# Antibody replacements against a PIN domain-containing protein

The target, a PIN domain-containing protein from the TACK group: MALLENDTIFAYLNEYDPNHATAERIFQKLEKGDIQVEISSVSLIEMELIYRSEKMEDKLLKHLAAVAALPNVKYIALTPDVAVASVYLRQTLNLTFFDSHYAATALNLDRTIISFDKAYDKVPGLTRIKPDTI

The starting antibody Fv, heavy and light variable domains: VH: EVQLVQSGAEVKKPGESLKISCKGSGYDFARYWIGWVRQMPGKGLEWMGDIFPLLSFAYYSEKFKVQVTISADKSISTAYLQWSSLKASDTAMYYCARQLTRPKTFFAYWGQGTLVTVSS VL: DIVMTQTPLSLSVTPGQPASISCRSSQSLEYSRLPTELHWYLQKPGQSPQLLIYEVSKRFEGVPDRFSGSGSGTDFTLKISRVEAEDVGVYYCMQSYSLLTTFGQGTKVEIK

A model of the two together, with the target as the first chain:
């Protein structure tokens, strides 16, 4: 069971994303139960911050409800161990703030992440699944 | 197929309470927004409010916020619109409607409507 | 609240002729990263409203291609290339840009 990175969720929610069609196929499989994924609770915080910075706050409630209502999803709470690991990965691998949290979360689970972001390929012990292969 | 089936027409007197229903089928009821829309005789459509049944989050138009209560019982896939004390001005057709998809929240699937007549 | 203003409020059309309905919002309905939240509905006599066009220009499933939508910012248009008898009814624009959803007043379309 892989961790679903926020870039796939945003590609699903934003029709103008160049990866929207790929994200739609993944979410159709998720709806059917053909796949199951994990989502970090930190993903929901990132979503709020992005919606605020992009002046999309009026859409946040309904889009957050849409993500929270996704079937076949296990939500993963942030733990102290994951928080420590995220700082380590950010400092040693030059990951961005949220990328380091997702990498640390996945490493503490099945060590697999679904993402368009090649930055995860440099994380030791982490396997990135390209969304278009799902 | 997505279906929304509303309760039957109501004839009431001013001051009476009323609860009308909208039963959803053909989809996972709890995980989609349902809205209520009023249409007074010969008038246009007015959005009243929405509910997300899974979390029981109801959100209202300012005009209707103190006039009605929107609720849902996800165990029987049913949303409700309720008045504690009806007025003659509540005479209208009331529709429930469901969003198109999870991220596309505008109304795509509509109930058949419930006619409420309030007269002395 | 975002005010949605339709013009005209009533339209009488010869069968087979085009019709055009305008909808103006009191503020822009555009997001930088999301589709524009302007939609069109038809309510035929004695029926529930039905979705025609969503997100400005996308036809809902089963809607004939004689219906088209366009516009941006605050100004939007629904066009019917050739009005048919089954197109009679009241047309509403609606915005879902805000959590406080609002409809236009409606445009009654009749065949003369």
């Amino acid at each position: 069971m892989a961790l679903l990175e926020n870039d796939t969720i945003f590609a699903y929610l934003n029709e103008y994303d160049p990866n929207h069609a790929t994200a739609e196929r993944i979410f159709q499989k998720l709806e059917k139960g053909d796949i199951q994924v994990e989502i970090s609770s930190v993903s929901l915080i990132e979503m709020e911050l992005i919606y605020r910075s992009e002046k999309m706050e009026d859409k946040l409630l309904k889009h957050l409800a849409a993500v929270a209502a996704l079937p076949n999803v296990k939500y993963i709470a942030l733990t102290p161990d994951v928080a420590v690991a995220s700082v380590y990965l950010r400092q040693t691998l030059n990951l961005t703030f949220f990328d380091s949290h997702y990498a640390a979360t996945a490493l503490n689970l099945d060590r697999t992440i679904i993402s368009f972001d090649k930055a995860y390929d440099k994380v030791p012990g982490l396997t990135r699944i390209k969304p278009d292969t799902i | 197929e997505v279906q929304l089936v509303q309760s039957g027409a109501e004839v009431k007197k001013p001051g009476e309470s009323l609860k009308i229903s909208c039963k959803g089928s053909g989809y996972d009821f709890a995980r989609y927004w349902i809205g209520w829309v009023r249409q007074m005789p010969g008038k246009g459509l007015e959005w009243m409010g929405d509910i997300f049944p899974l979390l029981s989050f109801a959100y209202y138009s300012e005009k209707f916020k103190v006039q009605v209560t929107i609720s849902a019982d996800k165990s029987i896939s049913t949303a409700y619109l309720q008045w504690s004390s009806l007025k003659a001005s509540d005479t209208a057709m009331y529709y429930c409607a469901r969003q198109l998809t999870r991220p596309k929240t505008f109304f795509a699937y509509w109930g058949q409507g419930t006619l409420v007549t309030v007269s002395s | 609240d975002i005010v949605m203003t339709q013009t005209p409020l009533s339209l009488s059309v010869t069968p087979g002729q085009p019709a055009s309905i305008s909808c103006r919002s009191s503020q822009s309905l555009e997001y930088s990263r999301l589709p524009t939240e302007l939609h069109w509905y038809l309510q035929k006599p004695g029926q529930s409203p039905q979705l025609l066009i969503y997100e400005v220009s996308k036809r809902f499933e089963g809607v004939p291609d004689r219906f088209s939508g366009s516009g941006s910012g605050t100004d939007f248009t629904l066009k019917i290339s050739r009005v048919e008898a089954e197109d009679v009814g009241v047309y509403y624009c609606m915005q879902s840009y805000s959590l406080l959803t609002t409809f236009g007043q409606g445009t009654k379309v009749e065949i003369k």

The site was largely helical. Target Leu61, Ala65, Ala66 and Ala69 offered a nonpolar surface beside charged Asp58, Lys59 and Lys62, while target Glu31 and the stretch from Tyr12 to Tyr16 also took part. Antibody residues are labelled heavy or light and numbered sequentially along each chain. All structures and outcomes were computed rather than measured, so statements about binding are predictions.

## Design 1: heavy F52Y, light Y31V

Heavy Phe52 rested on target Ala65 and Ala69, and light Tyr31 on target Met56 and Lys59. The calculation strongly disfavored replacing them with tyrosine and valine. No reliable pose emerged, so contacts could not explain the loss or assign it to either replacement.

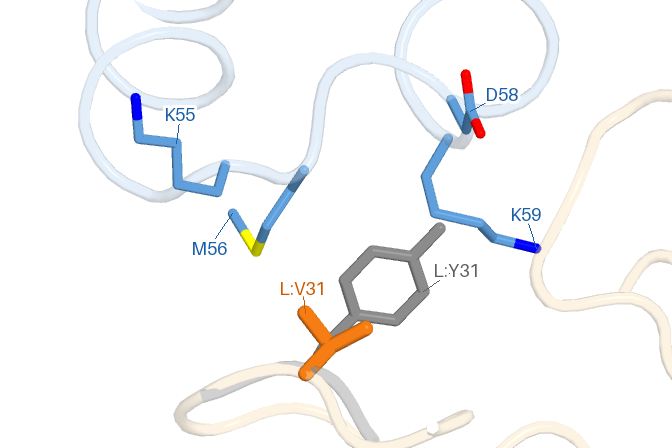
Light Y31V laid onto the earlier pose, with the old side chain gray, the new one orange, and target Lys55, Met56, Asp58 and Lys59 blue. Throughout, dashed lines are the polar contacts of just the one model drawn; the text goes by what most predictions agree on, which may be fewer bonds.

## Design 2: light S32T

Light Ser32 formed a hydrogen bond with target Glu54. The calculation was indifferent to threonine, and the starting antibody remained the running best. Threonine only grazed Glu54, suggesting that this bond was dispensable.

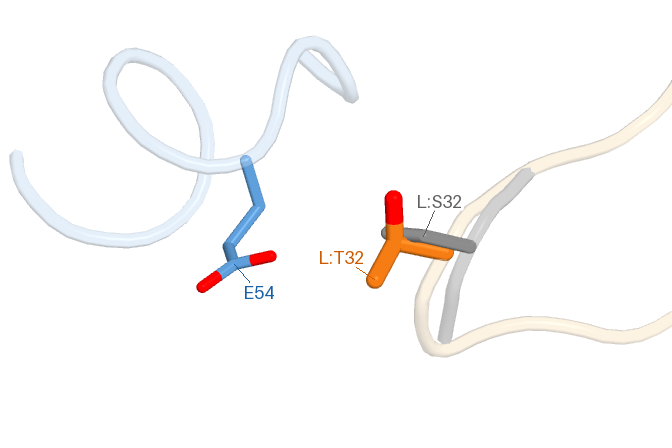
Light S32T beside target Glu54.

## Design 3: light S32G

Glycine removed the serine side chain that had reached target Glu54. This was disfavored by the calculation. The position lost steady contact, and light Arg33 left target Met56. Since threonine had given up the same hydrogen bond harmlessly, added loop flexibility was a likelier cause.

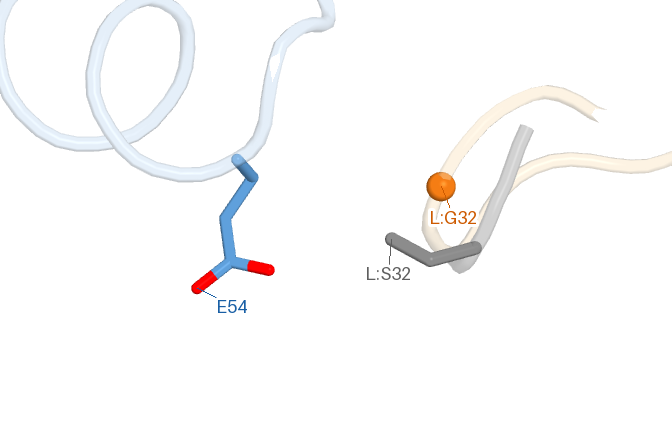
Light S32G beside target Glu54.

## Design 4: heavy R102Y

Heavy Arg102, in CDR-H3, made a salt bridge with target Glu31, touched Ala66 and hydrogen-bonded to the Ala69 backbone. Tyrosine was favored by the calculation and entered the running best. It lay against target Glu31, Ala66 and Leu70, while heavy Phe57 and Tyr59 gained contacts around target Leu61 and Lys62. Broader packing may have outweighed the lost charge pair in this background.

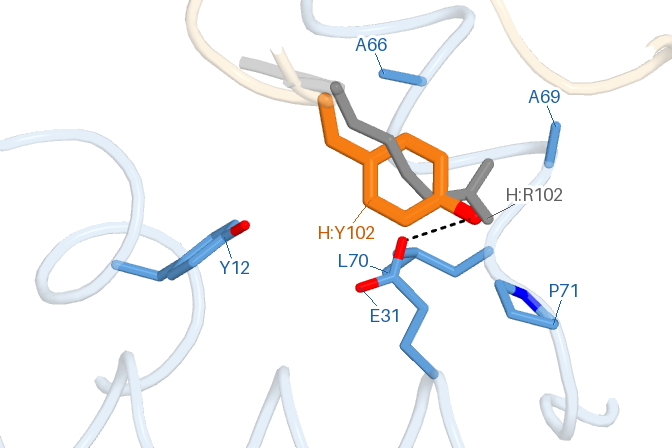
Heavy R102Y among target Glu31, Ala66, Ala69 and Leu70.

## Design 5: light E30D, L34Y and Y97R

Light Glu30 had no lasting contact, light Leu34 lay against target Met56, Lys59 and His63, and light Tyr97 skimmed target Asp58 and Lys59. The calculation favored the three replacements, and all were carried forward.

Light Tyr34 kept the leucine's partners and added a hydrogen bond to target His63. Light Arg97 formed a salt bridge with target Asp58, while light Asp30 stayed unengaged. Either new polar interaction could have helped, but this design did not separate them.

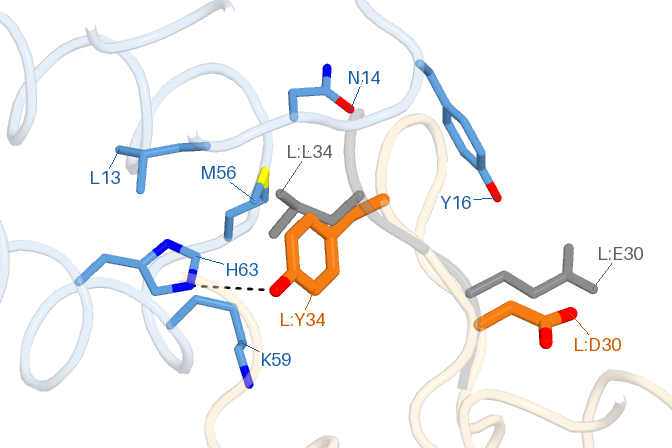
Light L34Y and E30D with target Asn14, Met56, Lys59 and His63.

## Design 6: light P35D

Light Pro35, in CDR-L1, sat against target Glu15 and Tyr16. Aspartate was disfavored by the calculation, so proline stayed. The new side chain still touched Tyr16 but brought a negative charge close to Glu15. Repulsion probably contributed, perhaps along with losing proline's restraint on the loop.

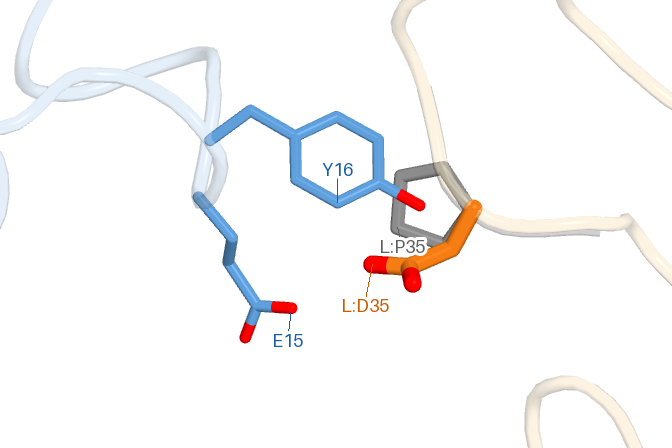
Light P35D beside target Glu15 and Tyr16.

## Design 7: heavy Y102R

Heavy Tyr102, by now touching target Tyr12, Glu31, Ala66 and Leu70, was changed back to arginine. The calculation favored the reversal, which became the running best. The salt bridge to target Glu31 returned, and light Tyr34 gained contact with target Asn14. The preference seen in design 4 had flipped, possibly because of the intervening light-chain replacements, though the local contacts did not explain how.

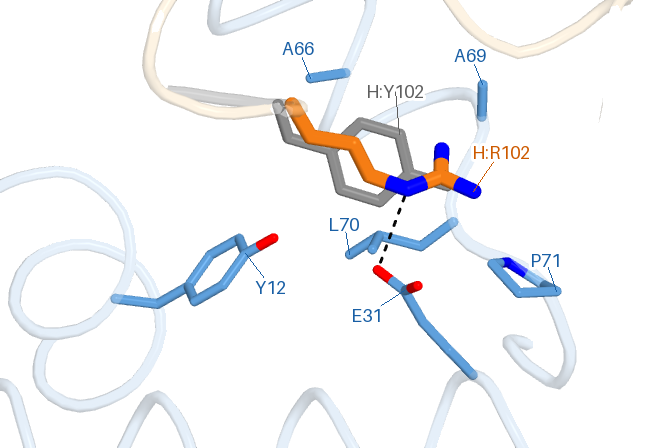
Heavy Y102R among target Tyr12, Glu31, Ala66 and Leu70.

## Design 8: light Y34L

Light Tyr34 spanned target Asn14, Met56, Lys59 and His63. Restoring the original leucine was strongly disfavored by the calculation. Leucine missed Asn14 while keeping the other partners. This single replacement isolated the value of tyrosine, whose larger ring probably bridged the Asn14 loop and the neighboring helix more fully.

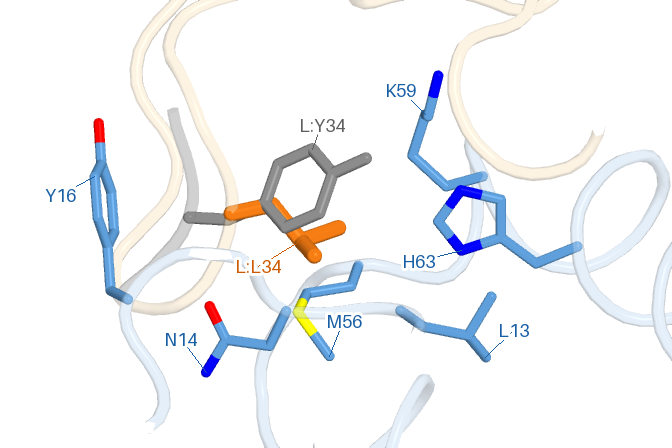
Light Y34L among target Asn14, Met56, Lys59 and His63.

## Design 9: light R33W

Light Arg33 used its backbone to hydrogen-bond with target Asn14. The calculation disfavored tryptophan here. It preserved that bond, lay against target Asn14, Glu54 and Met56, and added a hydrogen bond to Glu54. These richer contacts did not explain the outcome.

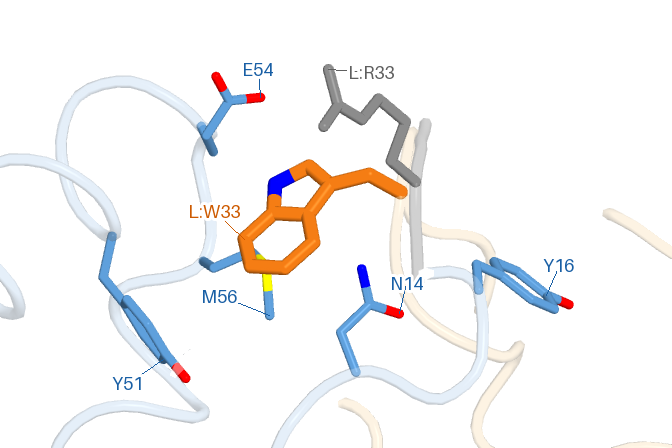
Light R33W with target Asn14, Glu54 and Met56.

## Design 10: heavy W33E, light Y34F

Heavy Trp33 covered target Leu61, Lys62 and Ala65 and hydrogen-bonded to the Lys62 backbone. Light Tyr34 touched target Asn14, Met56, Lys59 and His63. Together, the replacements were disfavored by the calculation.

Light Phe34 kept the tyrosine's partners and added target Leu13 and Tyr51, whereas heavy Glu33 hardly reached target Lys62. Losing tryptophan's broad nonpolar face seemed the likelier cost, although the tyrosine hydroxyl was removed at the same time.

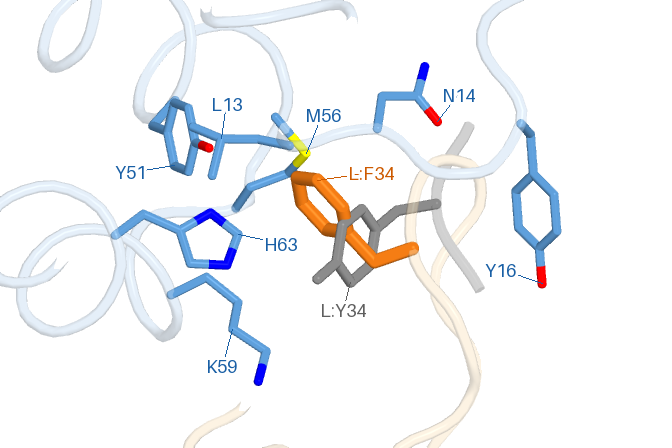
Light Y34F among target Leu13, Asn14, Tyr51, Met56, Lys59 and His63.

## Design 11: heavy R102L, light E37Q

Both original residues made salt bridges, heavy Arg102 with target Glu31 and light Glu37 with target Lys59. The neutral pair was neither favored nor disfavored by the calculation, and the running best stood. Heavy Leu102 settled on target Ala66, while light Gln37 held target Lys59 through a hydrogen bond and packing. These contacts may have compensated for the lost charge pairs.

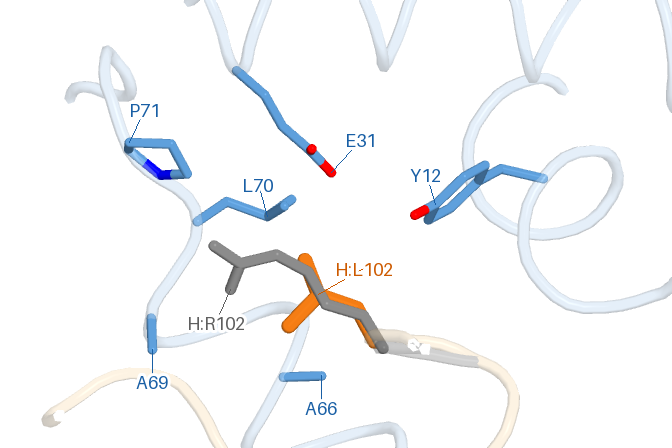
Heavy R102L with target Glu31, Ala66 and Ala69.

## Design 12: heavy P103I, light P35V

Heavy Pro103 nestled against target Tyr12 and Leu13, its backbone hydrogen-bonded to His63. Light Pro35 touched target Glu15 and Tyr16. The calculation strongly disfavored exchanging both prolines.

Heavy Ile103 lost target Tyr12, light Val35 lost target Glu15, and nearby light-chain residues lost contacts with target Asn14 and Met56. The spread of these losses suggested altered loop shape, though each proline's share remained unknown.

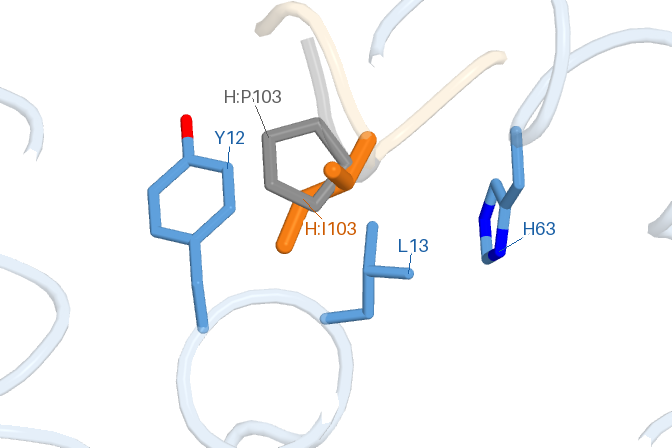
Heavy P103I with target Tyr12, Leu13 and His63.

## Design 13: heavy L55V

Heavy Leu55, in CDR-H2, only brushed target Ala65. Valine made little difference to the calculation and was not kept. It had no persistent target contact, consistent with a peripheral position that contributed little.

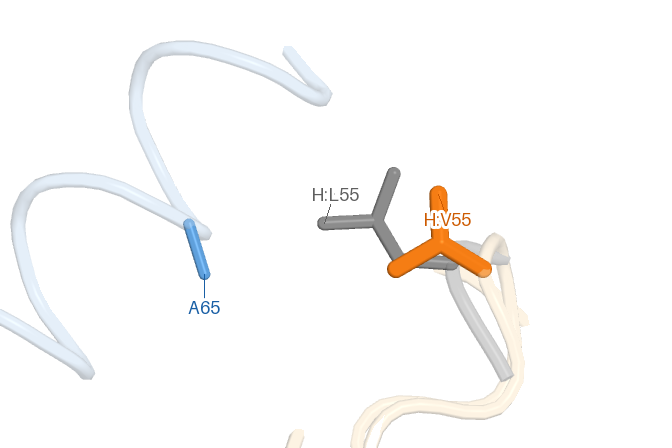
Heavy L55V near target Ala65.

## Design 14: heavy R31M and F57I, light Y34T

Heavy Arg31 touched target Ala69 and Pro71 and hydrogen-bonded to the Ala69 backbone. Heavy Phe57 rested on target Leu61, and light Tyr34 spanned target Asn14, Met56, Lys59 and His63. This combination was heavily disfavored by the calculation.

Heavy Met31 retained only packing against target Ala69, heavy Ile57 disengaged, and light Thr34 reached only target Lys59. Shrinking light Tyr34 was a plausible cause given design 8, but all three replacements thinned the interface.

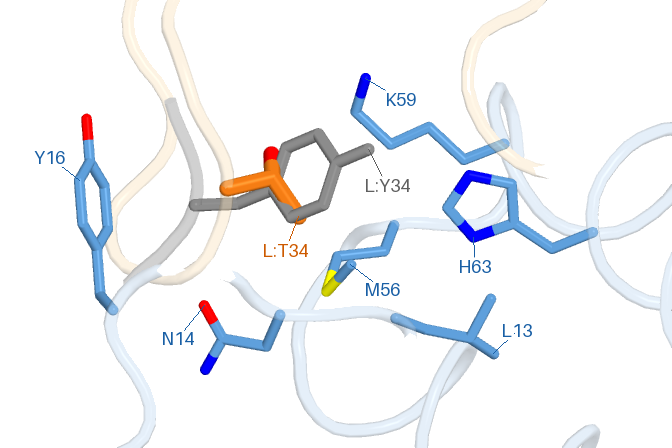
Light Y34T among target Asn14, Met56, Lys59 and His63.

## Design 15: heavy R102L

Heavy Arg102, paired with target Glu31, was now replaced by leucine alone. The calculation showed no clear preference, and arginine stayed. Leucine again traded the salt bridge for contact with target Ala66, suggesting that nonpolar packing served about as well in this background.

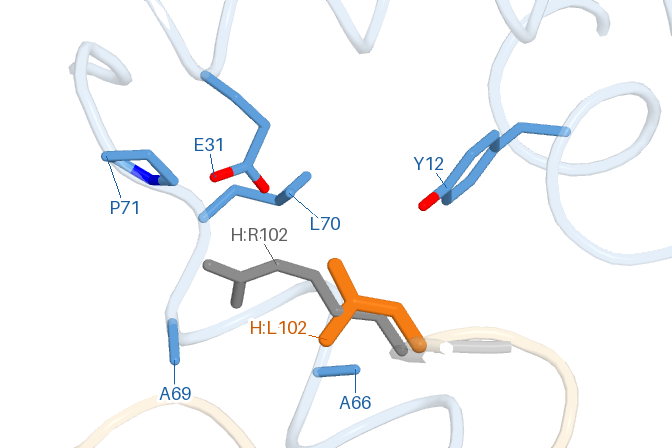
Heavy R102L among target Tyr12, Glu31, Ala66 and Leu70.

## Design 16: heavy F52L and T105D

Heavy Phe52 covered target Ala65 and Ala69, while heavy Thr105 hydrogen-bonded to target Lys59 and leaned on Lys62. Favored by the calculation, both replacements joined the running best.

Heavy Asp105 formed salt bridges with both lysines. Heavy Leu52 kept only target Ala65, but heavy Arg102 gained packing against target Ala66 and Ala69. Placing a carboxylate between two positive charges was the likeliest benefit, although neither replacement was tested alone.

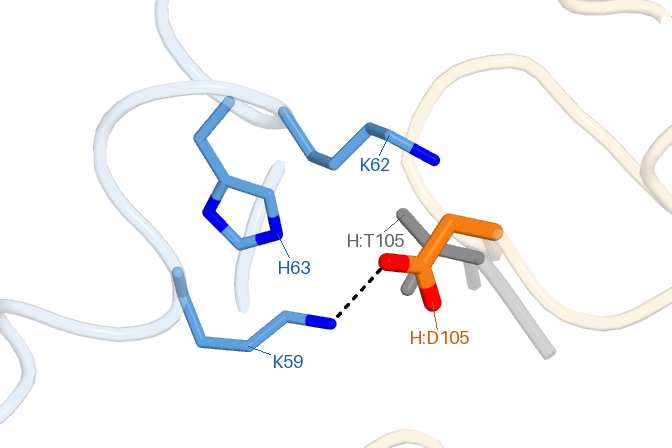
Heavy T105D with target Lys59, Lys62 and His63.

## The final design

The overall best was design 16: VH: EVQLVQSGAEVKKPGESLKISCKGSGYDFARYWIGWVRQMPGKGLEWMGDILPLLSFAYYSEKFKVQVTISADKSISTAYLQWSSLKASDTAMYYCARQLTRPKDFFAYWGQGTLVTVSS VL: DIVMTQTPLSLSVTPGQPASISCRSSQSLDYSRYPTELHWYLQKPGQSPQLLIYEVSKRFEGVPDRFSGSGSGTDFTLKISRVEAEDVGVYYCMQSRSLLTTFGQGTKVEIK

It carried heavy F52L and T105D with light E30D, L34Y and Y97R. The calculation strongly favored it over the start, and its interface was predicted with confidence.

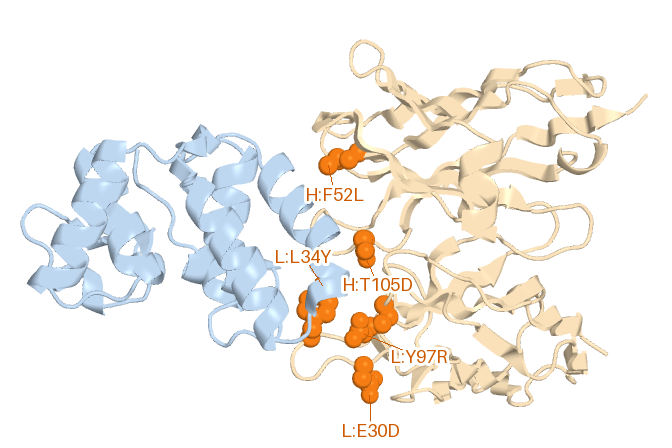
The whole final complex, with the target pale blue, the antibody pale orange and side chains that differ from the start as orange spheres.

## What this target wanted from a binder

The predictions most clearly favored a large aromatic residue at light position 34, where tyrosine reached from target Asn14 to Met56, Lys59 and His63. They also favored designs with complementary charges: heavy Asp50, heavy Asp105 and light Glu37 around target Lys59 and Lys62, and light Arg97 opposite target Asp58. None of these charge pairs was tested alone.

In the preferred design, heavy Trp33, Leu52, Leu54 and Phe57 covered the nonpolar helix face, heavy Arg31 bonded to the target backbone at its end, and light Tyr31 lay on target Met56 and Lys59. Heavy position 102 accepted arginine or leucine, while tyrosine's merit there depended on the background.

The predictions argued against shrinking light Tyr34, and against glycine at light 32, tryptophan at light 33 or aspartate at light 35 beside target Glu15. Combinations that removed heavy Trp33, light Tyr31, or both heavy Pro103 and light Pro35 were also disfavored, which made keeping those rings the safer choice.